Researcher: How does a binder cover a hydrophobic patch edged by both acidic and basic side chains? The target is a RelE/ParE family toxin from a Rhizobium type II toxin-antitoxin system.

Its sequence is: MAELVFTNRAKRDLRRMWQTIARHNNTAADGLYQRMMAKLQRASAYPFIGPARPEIAERARVIVEGNYIAIYEPTNTGILVVGIVDGRRDPETW

The starting nanobody is: DVQLQESGGGLVQAGGSLRLSCAASGSIDDFILMGWWRQAPGKEREFVARIADGEYTRLADSVKGRFTISIDSAENTLALQMNRLKPEDTAVYYCFAFNRRTYWGQGTQVTVSS

Co-folded model of the target and the binder:
Amino acid sequence: MAELVFTNRAKRDLRRMWQTIARHNNTAADGLYQRMMAKLQRASAYPFIGPARPEIAERARVIVEGNYIAIYEPTNTGILVVGIVDGRRDPETW
Amino acid sequence: DVQLQESGGGLVQAGGSLRLSCAASGSIDDFILMGWWRQAPGKEREFVARIADGEYTRLADSVKGRFTISIDSAENTLALQMNRLKPEDTAVYYCFAFNRRTYWGQGTQVTVSS
Repeated sequence: MAELVFTNRAKRDLRRMWQTIARHNNTAADGLYQRMMAKLQRASAYPFIGPARPEIAERARVIVEGNYIAIYEPTNTGILVVGIVDGRRDPETW
Repeated sequence: DVQLQESGGGLVQAGGSLRLSCAASGSIDDFILMGWWRQAPGKEREFVARIADGEYTRLADSVKGRFTISIDSAENTLALQMNRLKPEDTAVYYCFAFNRRTYWGQGTQVTVSS
């Protein structure tokens, strides 16, 4: 079975992502959240689907939705999401 | 800007132990990932270990069962406990940390004599 696991940091990042958009548009925030979650659930079944980013960490991979970048690593049973960052705050990294 | 400083390297006989520390200029709890890479002379950098959110650890196969990675929030340091050292563990060990960008320490030399 594919597992999708979030660190406590990643859970907080996901909430902050939603809150940032929701200040202006709750429907857009829910849509962003749902699209990000759908991509992460697909990655749990196909752990190598996101491009590798070894400059972050040896097994790090990313999933992009809008301006947000989820950072994850493949595991034996799925993926571990380690963080979600706003790609526009530090564009040299992305 | 974040600065990382390794300490604890040195010369040790095979079978011995060392504990490396990495001090960060900012709060260590702000990083998404922290870890260690090493580089032996004439070789490419090699992954050693990483820790995510102070809890989720991964170690390279070559060091599993011998090395342990941990966070000491009270000391604001990342640690690497290295047990049953072998001559092939001889390398410069680099601390890294990631939050939106990757930061590297200067390295600390570990030399394991037979």

Modeller: Every structure and binding outcome here is a computed prediction, not a measurement. Numbering runs sequentially along each chain, not by an antibody scheme. Edited residues are the binder's, and those they touch are the target's. Each trial builds on the best design so far, the reference.

Researcher: Take Y to W at position 56, N to T at 99 and R to D at 100. In CDR2, Y56 lies against target V5, T7 and L80. In CDR3, N99 hydrogen-bonds to R9, while R100 meets V85, R89, D90 and T93. Should binding rise or fall?

Modeller: Fall, most likely. W56 keeps the same partners, but T99 and D100 only graze the target, suggesting the loss lies in CDR3.

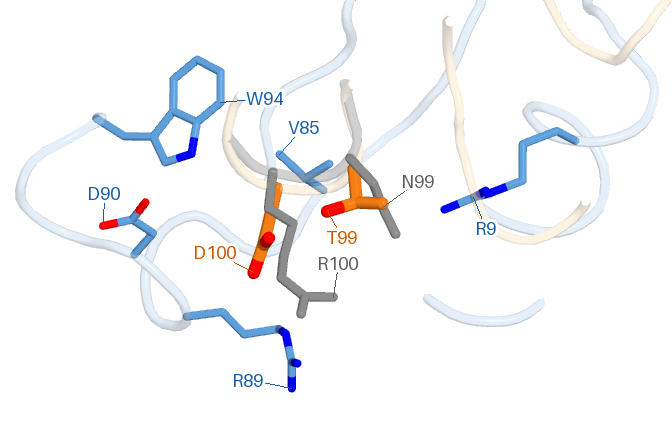
R to D at 100 and N to T at 99 near target R9 and R89, with old side chains gray, new ones orange and target residues blue. Here and below, any dashes link polar atoms that lie close in one sampled model; only those that persist from model to model count as bonds in the text.

Researcher: How does affinity respond to D to N at position 53, R to E at 58 and F to R at 98? D53 hydrogen-bonds to the N8 and R9 backbone, R58 pairs with target E58 and E73, and F98 rests on I56, I71 and W94.

Modeller: It is predicted to drop sharply, with no reliable bound arrangement. Plausibly, an acid facing acids and a charge among hydrophobic residues both hurt.

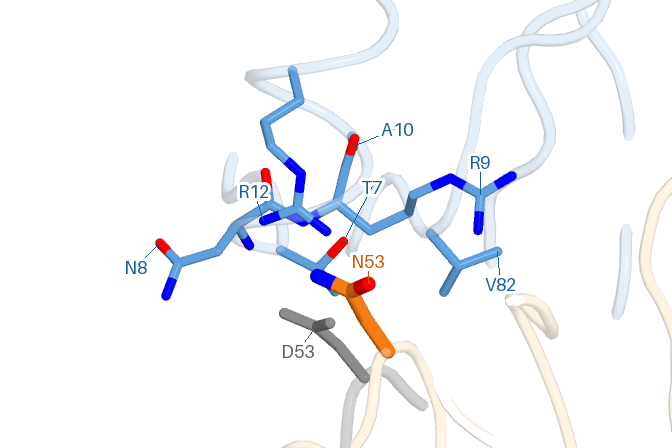
D to N at 53, overlaid on the reference pose, near target N8 and R9.

Researcher: Would you keep I to M at position 32, F to H at 98 and T to S at 102? I32 in CDR1 touches R9, V82 and G83, F98 its hydrophobic trio, and T102 the target's E55 backbone.

Modeller: Drop them; predicted binding suffers. M32 adds I71, S102 keeps its hydrogen bond and binder F96 gains I56, but H98 retains only I56. Smaller, polar histidine probably covers that patch poorly.

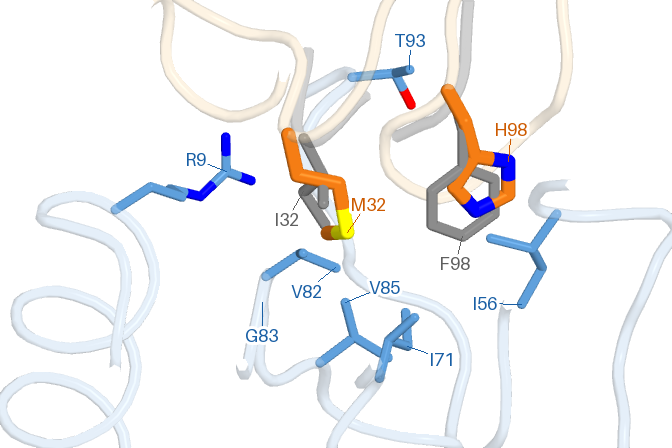
I to M at 32 and F to H at 98, with target I56, I71 and V82.

Researcher: Consider F to W at position 31, L to F at 33 and R to S at 50. F31 grazes R9, L33 touches V82, and R50 forms a salt bridge with E73. Stronger or weaker?

Modeller: Weaker, by prediction. F33 adds I56, A57 and E73, but W31 finds no steady partner, and binder I32 and Y56 lose G83 and V5 respectively. S50 forfeits the salt bridge, a likely cost.

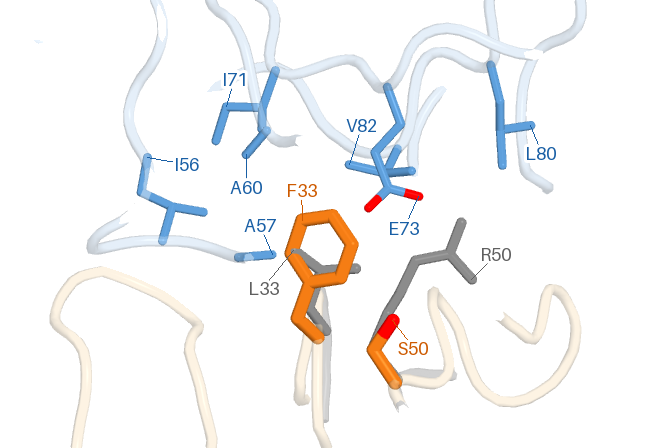
L to F at 33 and R to S at 50, with target E73 and V82.

Researcher: What about D to S at position 29, D to Y at 30 and R to T at 101? D29 brushes R9, D30's backbone hydrogen-bonds to it, and R101 skims D90 and T93.

Modeller: Predicted affinity rises, making this the reference. S29 and Y30 meet R9 as before, T101 has no steady contact, and binder N99 loses its bond to R9. These contacts don't explain the gain.

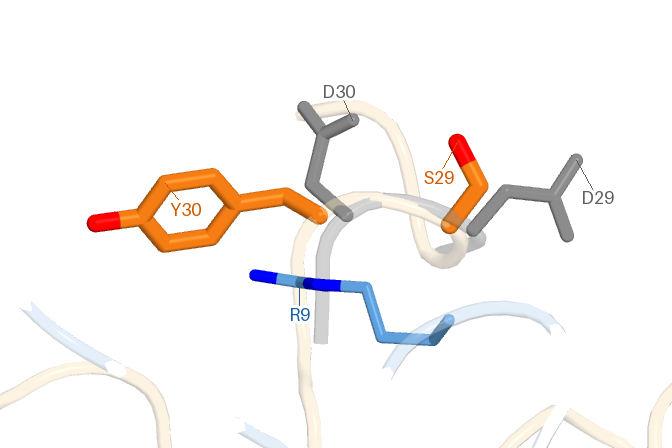
D to Y at 30 and D to S at 29, beside target R9.

Researcher: Keep or drop L to F at position 33, Y to F at 56 and F to T at 98? L33 touches V82, Y56 covers V5, T7 and L80, and F98 meets I56 and I71.

Modeller: Drop them; modelled binding is far worse, with no dependable pose. Threonine may be too small to replace the ring at 98, though no edit is isolated.

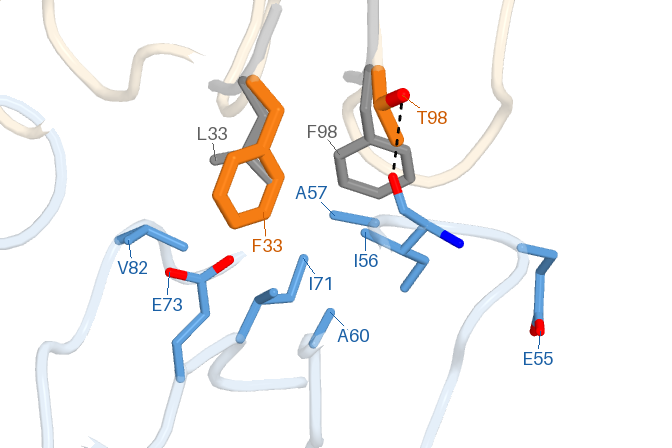
L to F at 33 and F to T at 98, with target I56, I71 and V82.

Researcher: Would Y to W at position 30, L to I at 33 and F to H at 96 raise or lower binding? Y30's backbone bonds to R9, L33 touches V82, and F96 grazes I56.

Modeller: Raise it, the prediction says, so this becomes the reference. W30 keeps the backbone bond, I33 adds A57, and H96 hydrogen-bonds to the target's E55 backbone. Isoleucine's branching may fit better, and histidine offers a polar nitrogen that phenylalanine lacks.

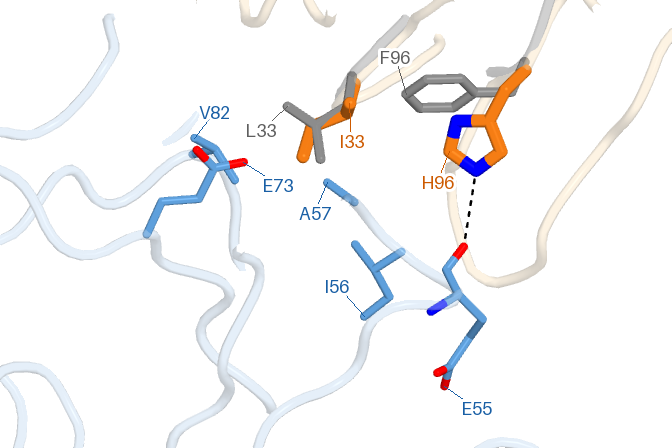
L to I at 33 and F to H at 96, with target E55, A57 and V82.

Researcher: How do I to L at position 33, H to F at 96 and T to S at 102 affect affinity? I33 spans A57 and V82, while H96 and T102 bond to target E55's backbone.

Modeller: They are expected to lower it. S102 keeps its bond, but L33 loses V82 and F96 trades its bond for contact with I56. That points toward the two reversions.

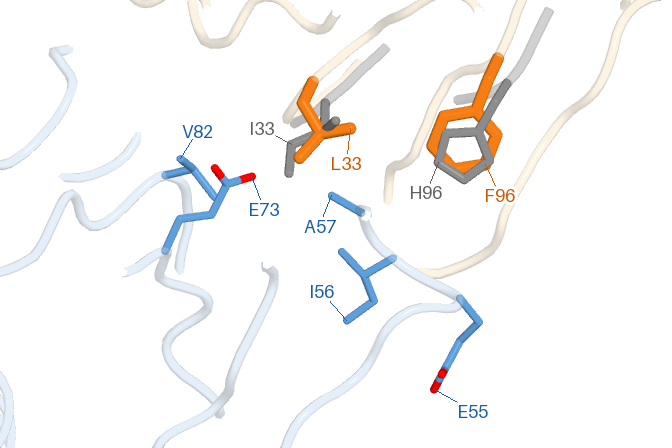
I to L at 33 and H to F at 96, with target E55, I56 and V82.

Researcher: Would you keep I to Y at position 33, R to T at 58 and R to L at 100? I33 touches A57 and V82, R58 pairs with target E58, and R100 now only skims R89, D90, T93 and W94.

Modeller: No; computed binding suffers. Y33 hydrogen-bonds to E73 and L100 lies against V85 and R89, but T58 disengages and binder A52 loses V82. The lost salt bridge may outweigh the additions.

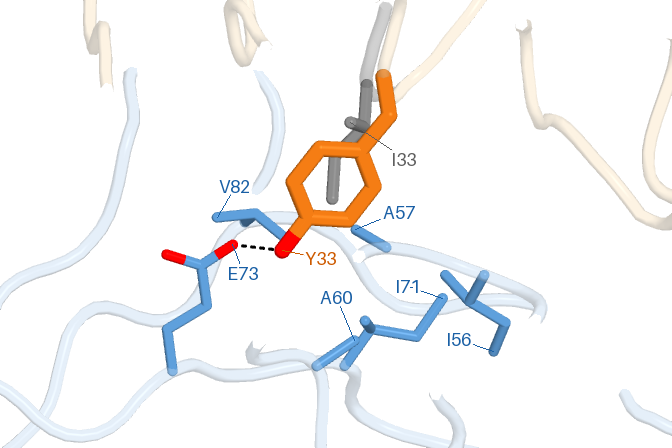
I to Y at 33, with target A57, E73 and V82.

Researcher: Take I to V at position 33, F to L at 98 and R to L at 100. I33 and R100 sit as just described, and F98 covers I56, I71 and W94. Up or down?

Modeller: Far down in predicted binding, with no convincing pose. Hydrophobicity alone may not suffice at 98, although the shorter V33 could contribute.

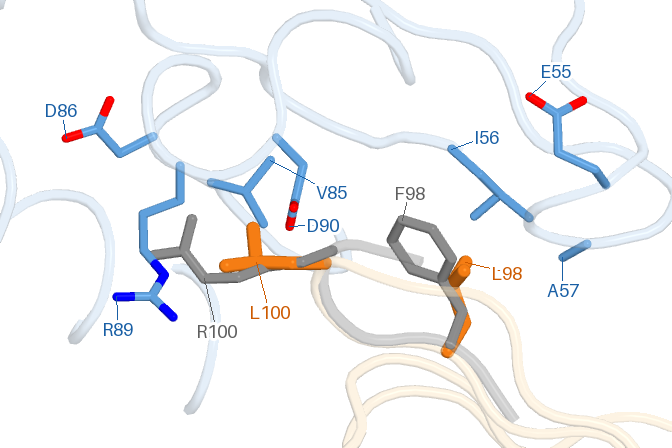
R to L at 100 and F to L at 98, overlaid on the reference pose, near target I56 and V85.

Researcher: What follows from R to F at position 50, A to T at 52 and F to P at 98? R50 pairs with E73, A52 touches V82, and F98 covers its hydrophobic patch.

Modeller: Expected affinity falls steeply, and the binder's placement becomes uncertain. Losing both a salt bridge and the ring at 98 is a plausible cause, and proline may distort the loop.

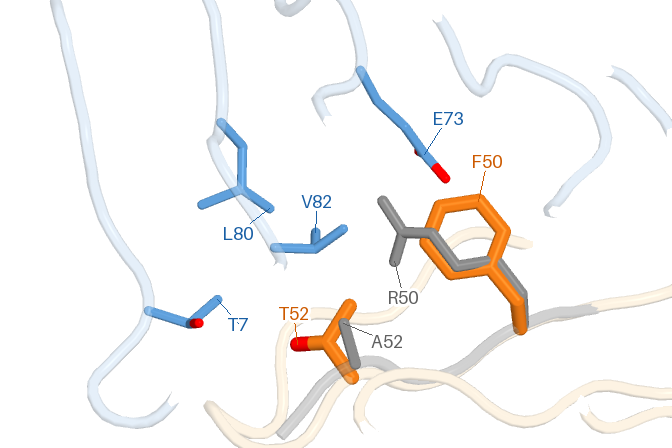
R to F at 50 and A to T at 52, overlaid on the reference pose, near target E73 and V82.

Researcher: Keep or drop N to D at position 99, R to S at 100 and T to R at 101? N99 brushes R9 and V85, R100 the region around R89, and T101 just T93.

Modeller: Drop them; predicted binding suffers badly. Yet D99 and R101 form salt bridges with R89 and D90 respectively, and S100's backbone bonds to T93. The contacts leave this loss unexplained.

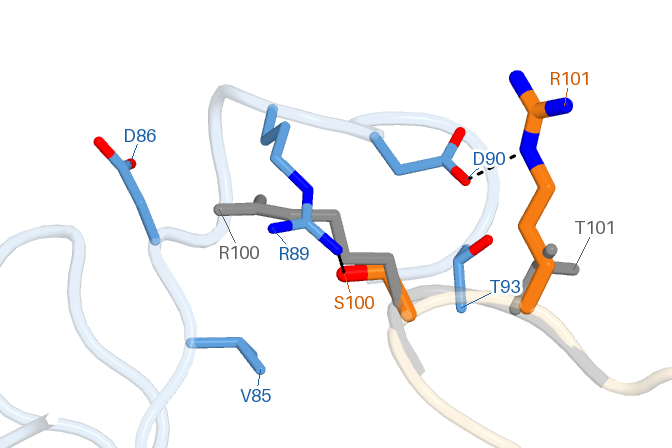
R to S at 100 and T to R at 101, with target D90 and T93.

Researcher: Would W to D at position 30, I to K at 32 and R to S at 100 raise or lower binding? W30's backbone bonds to R9, I32 touches R9, V82 and G83, and R100 skims the R89 region.

Modeller: Lower it, as modelled. K32 pairs with D13 and S100 bonds to D90, while binder H96 gains a bond to I56's backbone. But K32 leaves V82 and D30 only grazes R9, which may cost more.

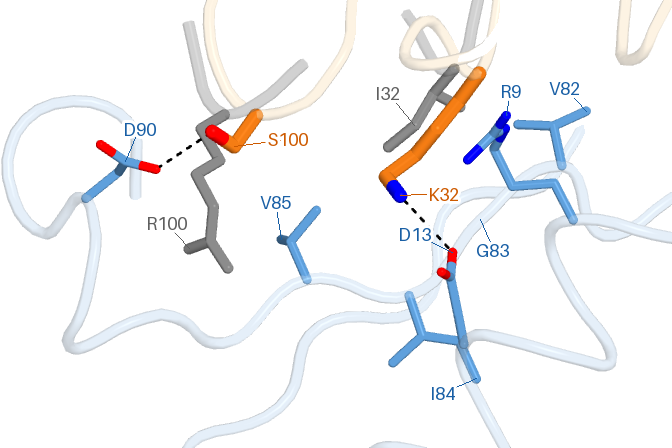
I to K at 32 and R to S at 100, with target D13, V82 and D90.

Researcher: How do D to G at position 53, R to G at 58 and N to Y at 99 change affinity? D53 holds the N8 and R9 backbone, R58 pairs with target E58, and N99 brushes R9 and V85.

Modeller: Computed affinity falls greatly. Y99 settles against R9 and V85, and binder E55 bonds to N8's backbone, but both glycines largely let go. Binder W37 also loses target E58, and T102 its hydrogen bond. Stripping CDR2's polar anchors probably dominates.

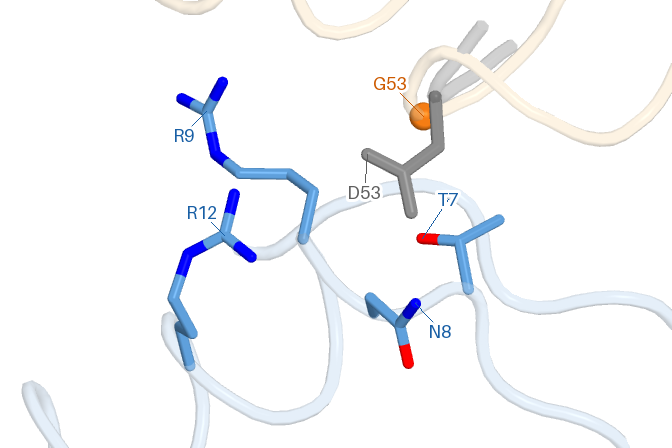
D to G at 53, with target T7, N8 and R9.

Researcher: Would you keep W to D at position 30, I to L at 33 and H to F at 96? W30 bonds to R9, I33 spans A57 and V82, and H96 bonds to target E55.

Modeller: No; expected binding is much weaker. D30 keeps the backbone bond and binder D53 gains contact with N8, but L33 loses A57 and F96 loses the E55 bond. This again suggests that I33 and H96 help, though position 30 may matter too.

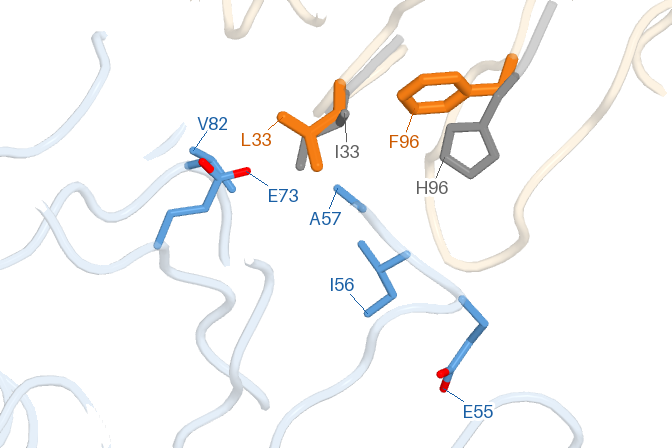
I to L at 33 and H to F at 96, with target E55, A57 and V82.

Researcher: Consider F to I at position 31, D to E at 53 and Y to K at 56. F31 grazes R9, D53 holds the N8 and R9 backbone, and Y56 covers T7 and L80. Stronger or weaker?

Modeller: Far weaker, by prediction, with no trustworthy pose. Glutamate may overreach those backbone bonds, and lysine lacks tyrosine's flat face.

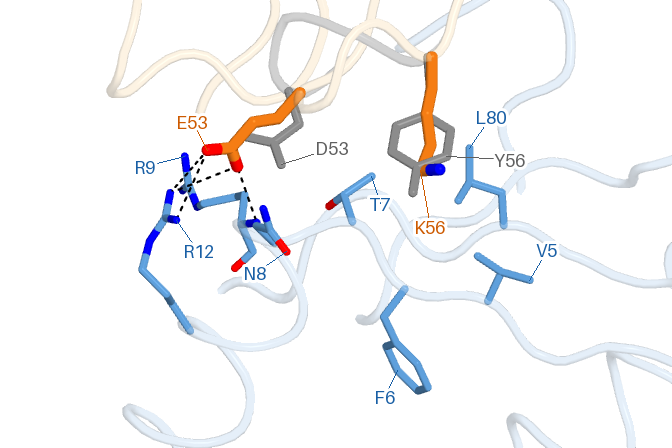
D to E at 53 and Y to K at 56, with target T7, R9 and L80.

Researcher: Which design comes out best?

Modeller: The seventh trial's, which carries S29, W30, I33, H96 and T101. It has a confidently modelled interface and better predicted binding than the start: DVQLQESGGGLVQAGGSLRLSCAASGSISWFIIMGWWRQAPGKEREFVARIADGEYTRLADSVKGRFTISIDSAENTLALQMNRLKPEDTAVYYCHAFNRTTYWGQGTQVTVSS

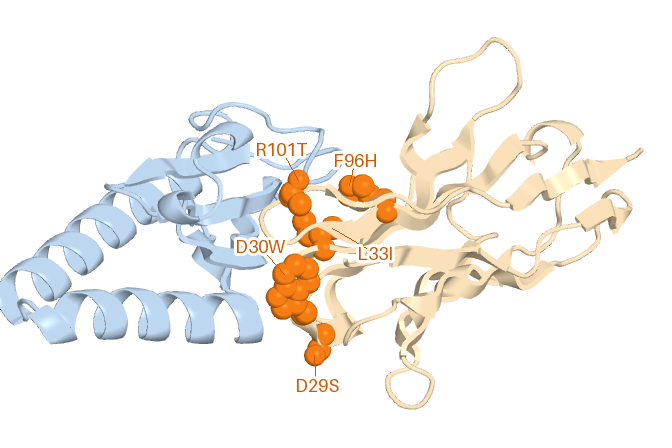
The whole final complex, target pale blue and binder pale orange, with side chains that differ from the start as orange spheres.

Researcher: What does this target want from a binder?

Modeller: Edits always come in groups, so individual preferences are inferences. The predictions favor a hydrophobic centre, with binder F98 on target I56, I71 and W94, isoleucines at 32 and 33 around V82, and Y56 on T7 and L80. Around it, they favor arginines at 50 and 58 facing target E73 and E58, and D53, H96 and T102 hydrogen-bonding to target backbone. An aromatic residue at 30 accompanies both gains, for unclear reasons. They disfavor replacing F98, altering D53, putting charge into the centre, or giving up those salt bridges for extra contacts elsewhere.